# Side-chain swaps in a nanobody against a bacterial cytochrome c domain-containing protein

Target, a bacterial cytochrome c domain-containing protein (possibly one domain of it): MRLHALLVITLVAACGEDVIGEDTAASCPPTDPPSFTNFGEAFFTSYCLDCHSQAKRGDDRNGAPVTIDFDTRSLVRENTSRIDKQAAFGPAAQNRLMPPSDHAAQPTDAERIRLGEYIGCEIGR

Starting nanobody: QVQLVESGGGVVQPGRSLRLSCAASGSTSSINIMGWYRQAPGKQRELVASINLLLGSINYADSVKGRFTISRDNSKNTMYLQMNSLKPEDTAVYYCYANARVYRGGIYLKSEKYWGQGTQVTVSS

Predicted complex (target, then binder):
């Protein structure tokens, strides 16, 4: 009987515990708000679609869960809380979980702040 | 397809300056990110500086901030790295890199990454 087989299973469960960051509390700025057209499309194409695209399959997704994709505004809007907690900066949090550290391109801190503002605009905050 | 050709490497004394150039040719309108990476003997390739051509943002490694400046000549599809106050730890092969988006019928298909052949920078007494 292998009691240490539970260790493998618990490690998988324990690894999920702190993978999600915090809600940034970022809000939509009243002037020059970011939109999908003026900011979001360029951001997701630059930093996310290598893995989070409907065009990617299997190992080409580098572990990105199927159905979590950002090719279109509609897909992004289905995932606003996840995007905020993984990659955005705001008054309540600075989230750097995505992109992974080995991704060739990384957002700047200013871009992460703008991402939080963009999410705020999409959700009416 | 995109081709990248670096130039401007050489041997210099500590405290001196060099300017690297990267000329891009081919399907350059699809490029959304350009940058410089370096690899010292026995080390992993690391980001030095990058520019997001869609968002206008510039990213620097902490080790080069304040000493290196990335820039681009839009009219010549040429990116530059001005390297001031060079130190022995800056010794490496410097690679130009570009990320290009590929679309078919207006739909994102993939990103392709292109690398130059590298140019040697040696900083020694």
């Amino acid at each position: 009987m292998r009691l240490h087989a539970l260790l493998v299973i618990t490690l998988v469960a324990a690894c999920g515990e702190d993978v999600i960051g915090e809600d940034t509390a970022a809000s939509c700025p009243p002037t020059d708000p970011p939109s999908f057209t003026n900011f979001g499309e360029a951001f997701f194409t630059s930093y996310c679609l290598d893995c989070h695209s409907q065009a990617k399959r299997g190992d080409d997704r580098n572990g990105a869960p199927v159905t979590i994709d950002f090719d279109t505004r509609s897909l992004v809007r289905e995932n606003t809380s996840r995007i905020d907690k993984q990659a955005a900066f705001g008054p309540a949090a600075q989230n750097r979980l995505m992109p992974p550290s080995d991704h060739a391109a990384q957002p700047t801190d200013a871009e992460r702040i703008r991402l939080g503002e963009y999410i705020g605009c999409e959700i009416g905050r | 397809q995109v081709q990248l050709v670096e130039s401007g490497g050489g041997v210099v004394q500590p405290g001196r300056s060099l300017r690297l150039s990267c000329a891009a040719s081919g399907s350059t309108s699809s490029i959304n990110i350009m940058g410089w990476y370096r690899q010292a003997p026995g080390k992993q390739r690391e980001l030095v500086a990058s520019i997001n051509l869609l968002l206008g943002s510039i990213n620097y490694a902490d080790s080069v901030k304040g000493r290196f400046t990335i820039s681009r000549d839009n009219s010549k599809n040429t990116m530059y790295l001005q390297m001031n106050s060079l130190k022995p730890e800056d010794t490496a092969v410097y690679y130009c890199y570009a990320n290009a988006r590929v679309y078919r019928g207006g739909i994102y298909l993939k990103s392709e990454k292109y690398w130059g052949q590298g140019t040697q920078v040696t900083v020694s007494s």

The site combined helical target residues, including A42, S46, Y47 and E111, with loop residues around D50 and A104. The nanobody met it through all three CDR loops and framework residue Y37. Residues are numbered sequentially along each chain, not by an antibody scheme.

Every structure and effect described here came from computation rather than measurement. Each variant was built on and compared with the baseline, the best design up to that point.

## 1. Y97E

The Y97E variant was predicted to bind much more weakly than the baseline. In CDR3, Y97 had rested against target A104, and with glutamate no reliable complex was modelled. A charged carboxylate is probably a poor substitute for an aromatic ring beside alanine's methyl group.

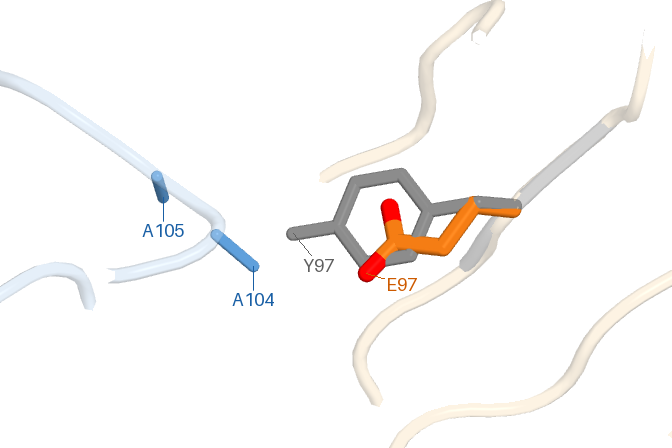
Y97E overlaid on the baseline pose near target A104 and A105, with the old side chain gray, the new one orange and target residues blue. Each close-up shows one of several predicted models, with close polar atoms joined by dashes; the description keeps to bonds found in a majority of the models.

## 2. N32S and L55T

For N32S with L55T, the computed outcome was strongly negative, with no dependable pose. N32 in CDR1 had hydrogen-bonded to target S46, while L55 in CDR2 had lain against target F39, A42, F43 and E111. Both replacements were shorter, and threonine brought a hydroxyl to a largely hydrophobic patch, but their effects were not separated.

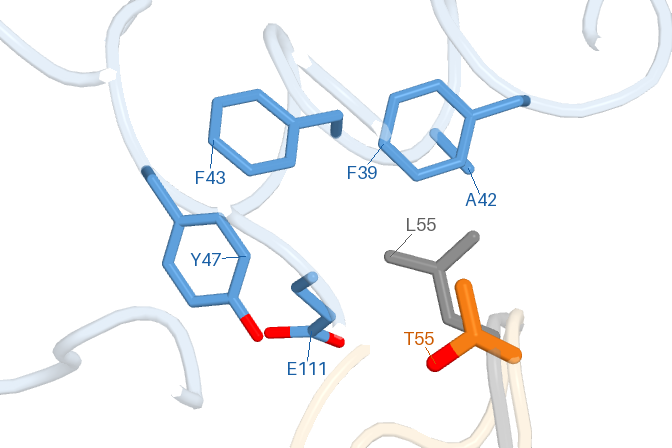
L55T overlaid on the baseline pose, with target F39, A42, F43, Y47 and E111.

## 3. I58L and Y108N

Prediction marked I58L with Y108N as a far worse binder. I58 in CDR2 had only grazed target T108, whereas Y108 in CDR3 had covered target L49 and S53. The variant could not be placed with confidence, leaving either swap a possible cause.

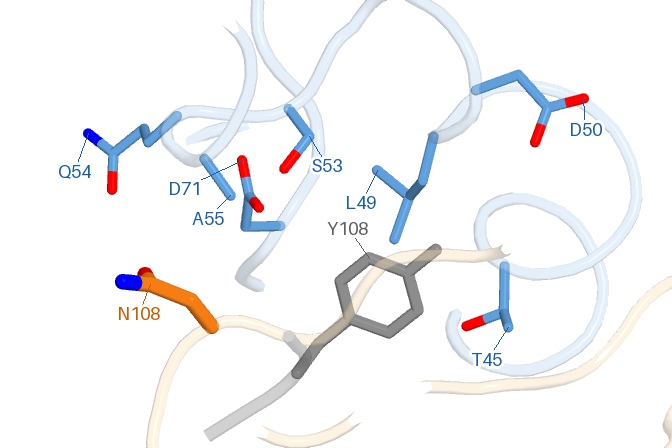
Y108N beside target T45, L49, D50, S53, Q54, A55 and D71.

## 4. T28I, R101L and Y108T

The outcome of T28I, R101L and Y108T was a large predicted loss of binding, without a credible pose. T28 in CDR1 had made no stable contact. The other swaps altered two CDR3 contacts at once, R101 on target T45 and Y108 on target L49 and S53, so no single one could be blamed.

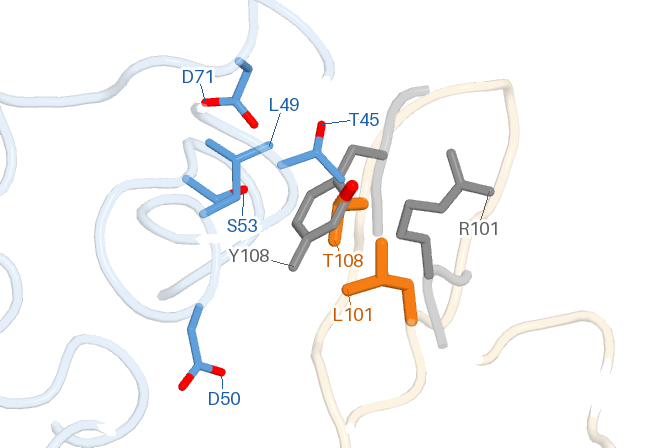
Y108T and R101L with target T45, L49, D50, S53 and D71.

## 5. Y97F, Y103D and K113R

Modelled binding strength with Y97F, Y103D and K113R, all in CDR3, was lower than for the baseline. F97 only skimmed target A104, and D103 lost the tyrosine's faint contacts with target E41 and T45. R113 lay against target A104 instead of forming lysine's salt bridge with target D50, so keeping the charge did not keep the pairing. The hydrogen bond from binder N32 to target S46 also disappeared.

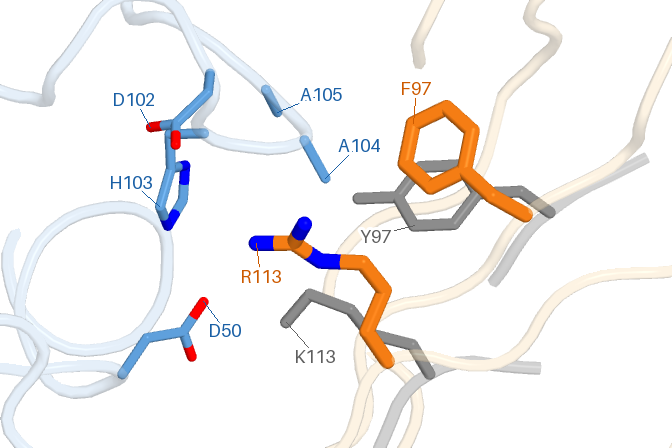
K113R and Y97F with target D50, D102, H103, A104 and A105.

## 6. N32T, Y97W and S111Y

Predicted binding with N32T, Y97W and S111Y worsened sharply, and no trustworthy complex emerged. The original residues had supplied a hydrogen bond to target S46, packing against A104 and a hydrogen bond to D50, respectively. Two replacements were bulkier, making crowding a plausible but untested explanation.

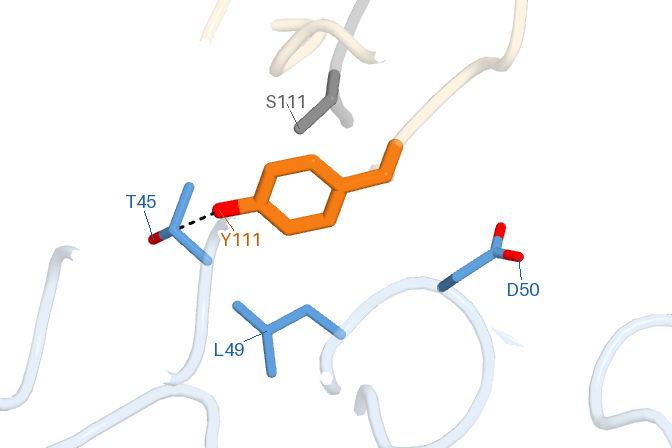
S111Y near target T45, L49 and D50.

## 7. L54S and L55I

The L54S and L55I variant was expected to bind far more weakly than the baseline. Both CDR2 leucines had touched target A42, with L55 also reaching F39, F43 and E111. Serine removes nonpolar surface and isoleucine branches closer to the backbone; either may explain why no convincing pose was found.

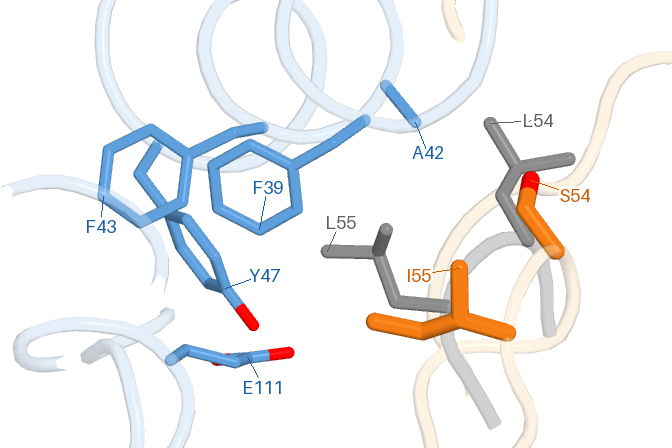
L55I and L54S overlaid on the baseline pose, with target F39, A42, F43, Y47 and E111.

## 8. S111Q

For S111Q, the computed outcome was negative. Serine had hydrogen-bonded to target D50, but the longer glutamine bonded to the backbone of target T45 instead, and binder N32 lost its bond to target S46. A short hydroxyl side chain apparently suited the distance to D50 better.

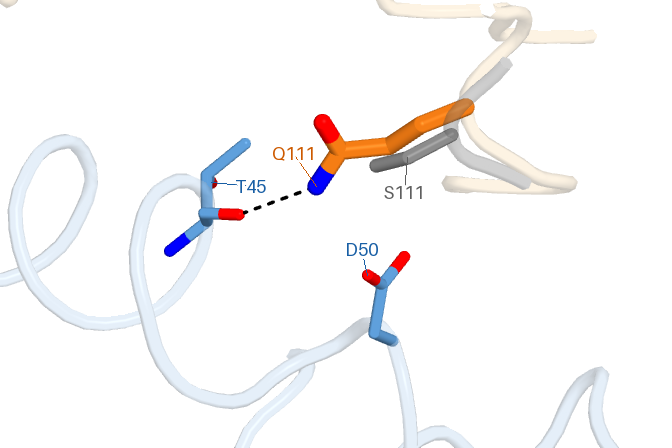
S111Q with target T45 and D50.

## 9. L55M

L55M was predicted to be a much poorer binder. Leucine's fit against target F39, A42, F43 and E111 gave way to an unresolved pose. Because methionine is also hydrophobic, this isolated swap suggested that the patch depended on leucine's branched shape.

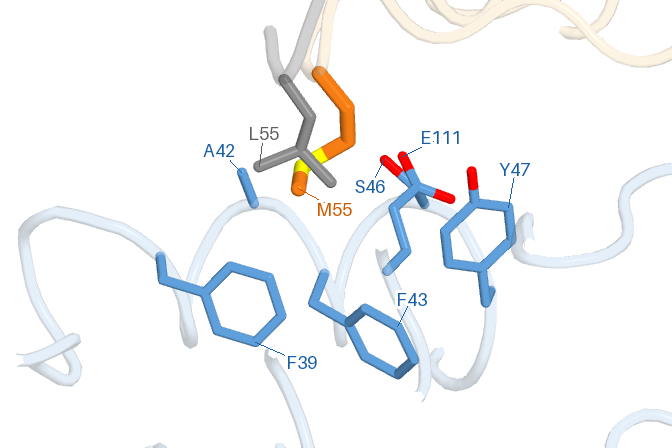
L55M among target F39, A42, F43, S46, Y47 and E111.

## 10. I33F and S57Y

The outcome of I33F with S57Y was a predicted gain in binding. In CDR1, F33 packed against target Y47 and A105, whereas isoleucine had touched S46. In CDR2, Y57 gave up serine's hydrogen bond to target E111 but lay across A110 and E111.

Binder N52 gained a hydrogen bond to target E111, and binder Y108 reached target T45. Binder L55 lost contact with target E111, and N59 lost its bond to the target Q106 backbone. The two rings probably filled the interface more fully, though neither was tested alone. Both entered the baseline.

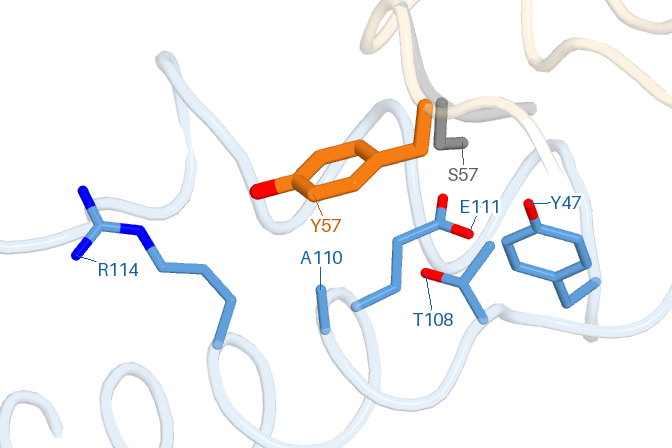
S57Y with target Y47, T108, A110, E111 and R114.

## 11. L55I and Y57L

Computed binding strength with L55I and Y57L fell far below the new baseline. The swaps reshaped the side chain on target F39, A42 and F43 and removed the ring over A110 and E111. No reliable pose remained, although both replacements were nonpolar.

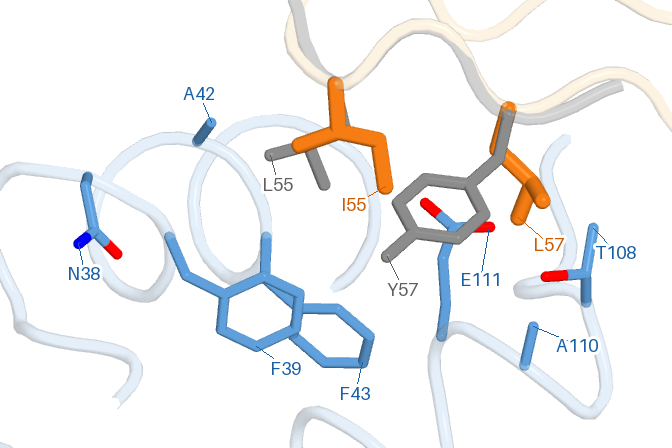
L55I and Y57L overlaid on the baseline pose, with target N38, F39, A42, F43, T108, A110 and E111.

## 12. Y108D

Predicted binding with Y108D improved. Tyrosine had packed against target T45, L49 and S53 and hydrogen-bonded to the L49 backbone, whereas aspartate merely brushed target A55. Neighbours compensated: binder K110 met target L49, N99 bonded to the target S46 backbone, and L54 reached target T45 as R101 left it. The gain therefore seemed to come from rearrangement rather than from aspartate's own contacts. D108 was carried forward.

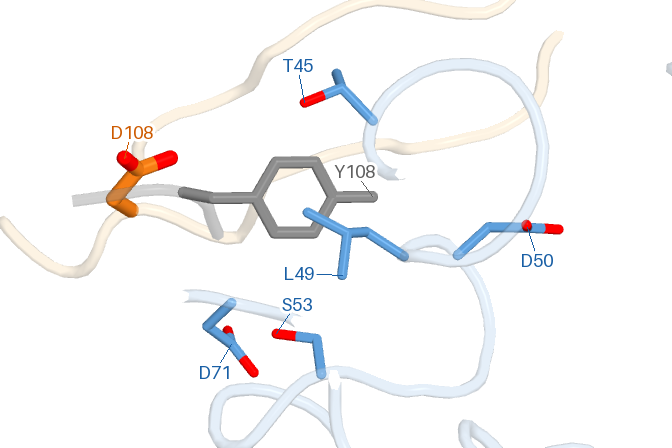
Y108D with target T45, L49, D50, S53 and D71.

## 13. Y57H, D108N and L109M

The Y57H, D108N and L109M variant was modelled as binding more weakly than the baseline. H57 hydrogen-bonded to target E111 but no longer covered A110. N108 made no lasting contact, and M109 only grazed target S53 and A55, without L109's backbone hydrogen bond to target K56.

Binder R101 returned to target T45, but three contacts went: binder N52 with target E111, L55 with F43, and K110 with L49. These losses probably outweighed the gains.

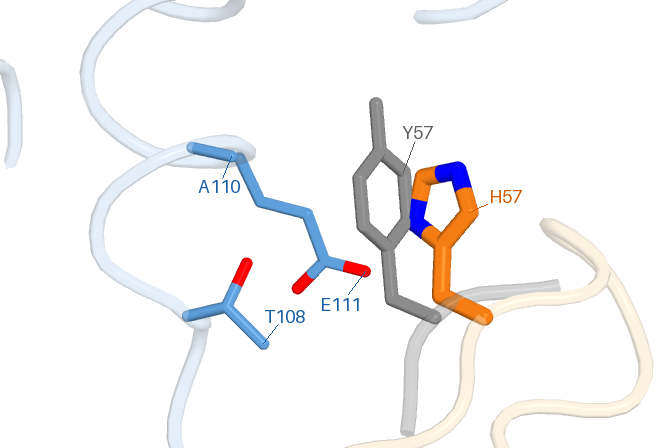
Y57H with target T108, A110 and E111.

## 14. L55I, Y57D and Y97F

For L55I, Y57D and Y97F, the computed outcome was strongly negative, with the pose left uncertain. The swaps altered packing on target F39, A42 and F43, on A110 and E111, and on A104, respectively. D57 may also have been repelled by target E111, though its contribution was not isolated.

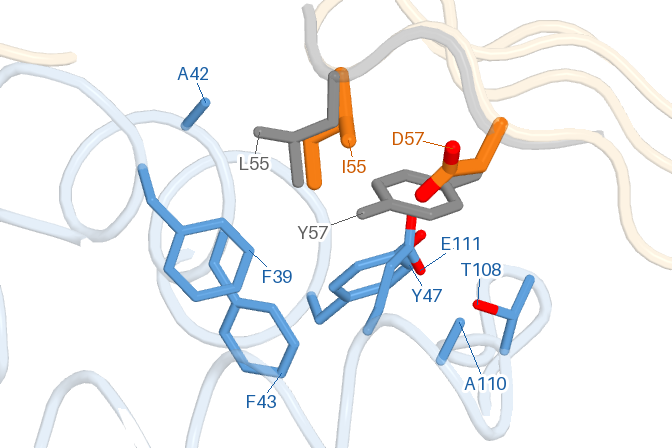
L55I and Y57D with target F39, A42, F43, Y47, T108, A110 and E111.

## 15. L55P, I58L and L109I

Prediction marked L55P, I58L and L109I as a far worse combination, lacking a dependable pose. I58 had only skimmed target T108, and L109 had bonded to target K56 through its backbone. Proline was a plausible cause, since it restricts the backbone and lacks leucine's reach toward target F39, A42 and F43.

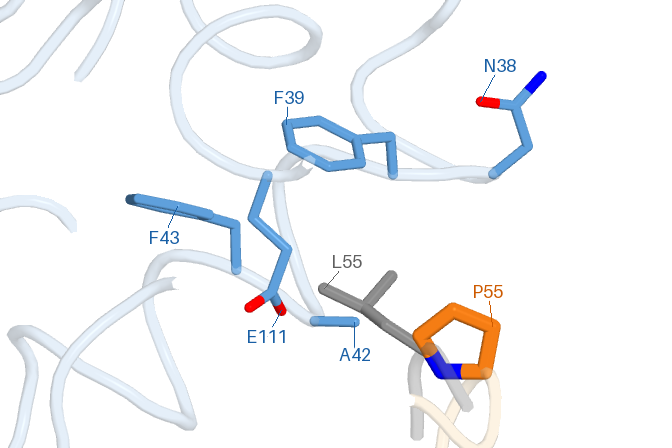
L55P overlaid on the baseline pose, with target N38, F39, A42, F43 and E111.

## 16. N32S and Y57F

The outcome of N32S with Y57F was a large predicted loss of binding. F57 still covered target A110 and E111, while S32 lost asparagine's light contacts with target T45 and S46.

The pose shifted. Binder R101 gained contact with target T45 and a salt bridge to D50, and binder Y103 met target L49. Binder N99, K110 and S111 lost their contacts with target S46, L49 and D50, respectively. The small changes at the swapped positions did not explain so large an effect.

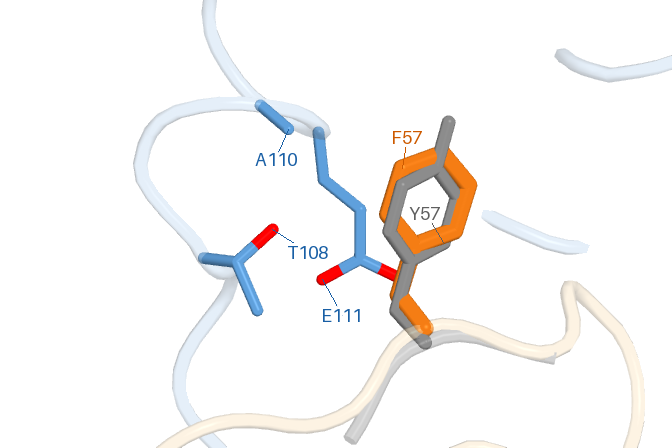
Y57F with target T108, A110 and E111.

## 17. R101V, D108Y and L109Y

The R101V, D108Y and L109Y variant was predicted to bind more strongly than the baseline. V101 packed against target T45, where arginine had held no stable contact. The restored Y108 covered target L49 and S53 and hydrogen-bonded to the L49 backbone, while Y109 only brushed target A55, without the backbone bond to K56.

The contacts that binder L54, N99 and K110 had gained with Y108D disappeared. Since tyrosine at 108 had earlier fared worse than aspartate, its value probably depended on the accompanying swaps. All three were carried forward.

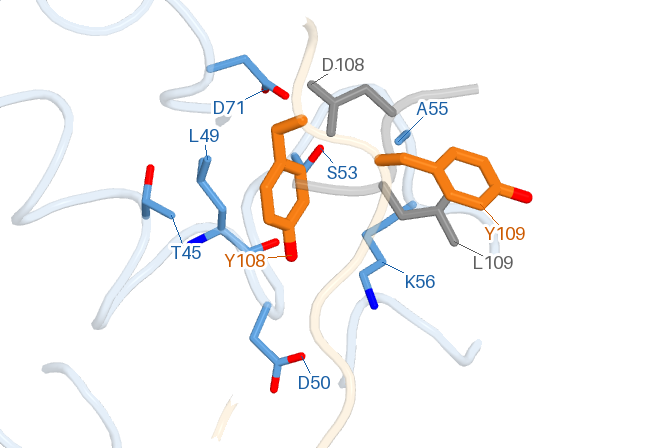
D108Y and L109Y with target T45, L49, D50, S53, A55, K56 and D71.

## 18. F33I, L54K and L55E

The outcome of F33I, L54K and L55E was a steep predicted loss of binding, with no credible pose. F33I removed the ring against target Y47 and A105. The other swaps replaced the leucines on target F39, A42 and F43 with charged side chains, which are probably costly to bury there.

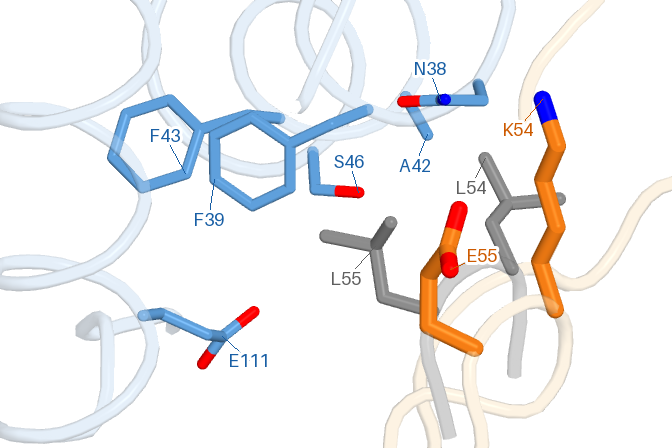
L55E and L54K overlaid on the baseline pose, with target N38, F39, A42, F43, S46 and E111.

## The resulting design and what the predictions favored

Variant 17 was the best overall, with a confidently modelled interface and far better predicted binding than the start. It carried I33F, S57Y, R101V and L109Y, with position 108 back at tyrosine.

Final nanobody: QVQLVESGGGVVQPGRSLRLSCAASGSTSSINFMGWYRQAPGKQRELVASINLLLGYINYADSVKGRFTISRDNSKNTMYLQMNSLKPEDTAVYYCYANAVVYRGGIYYKSEKYWGQGTQVTVSS

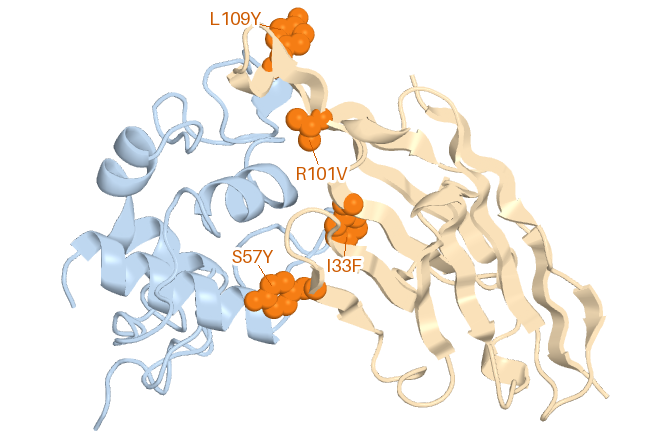
The whole final complex, with the target pale blue, the binder pale orange and side chains that differ from the start as orange spheres.

The predictions favored leucine at binder position 55 against target F39, A42 and F43, supported by L54 on A42. Every variant that replaced L55 lost its pose, although only methionine was tested alone. They also favored aromatic side chains at 33 for target Y47 and A105, at 57 for A110 and E111, and at 97 for A104, beside framework Y37. The best design used a compact valine at 101 for target T45, while position 108 accepted tyrosine or aspartate depending on its neighbours.

Polar anchors completed the interface: binder N52 hydrogen-bonded to target S46, Y47 and E111, and binder K113 paired with target D50. The predictions argued against placing charge on the hydrophobic patch or at position 97, lengthening S111 to glutamine, and assuming that a chemically similar side chain would preserve the fit.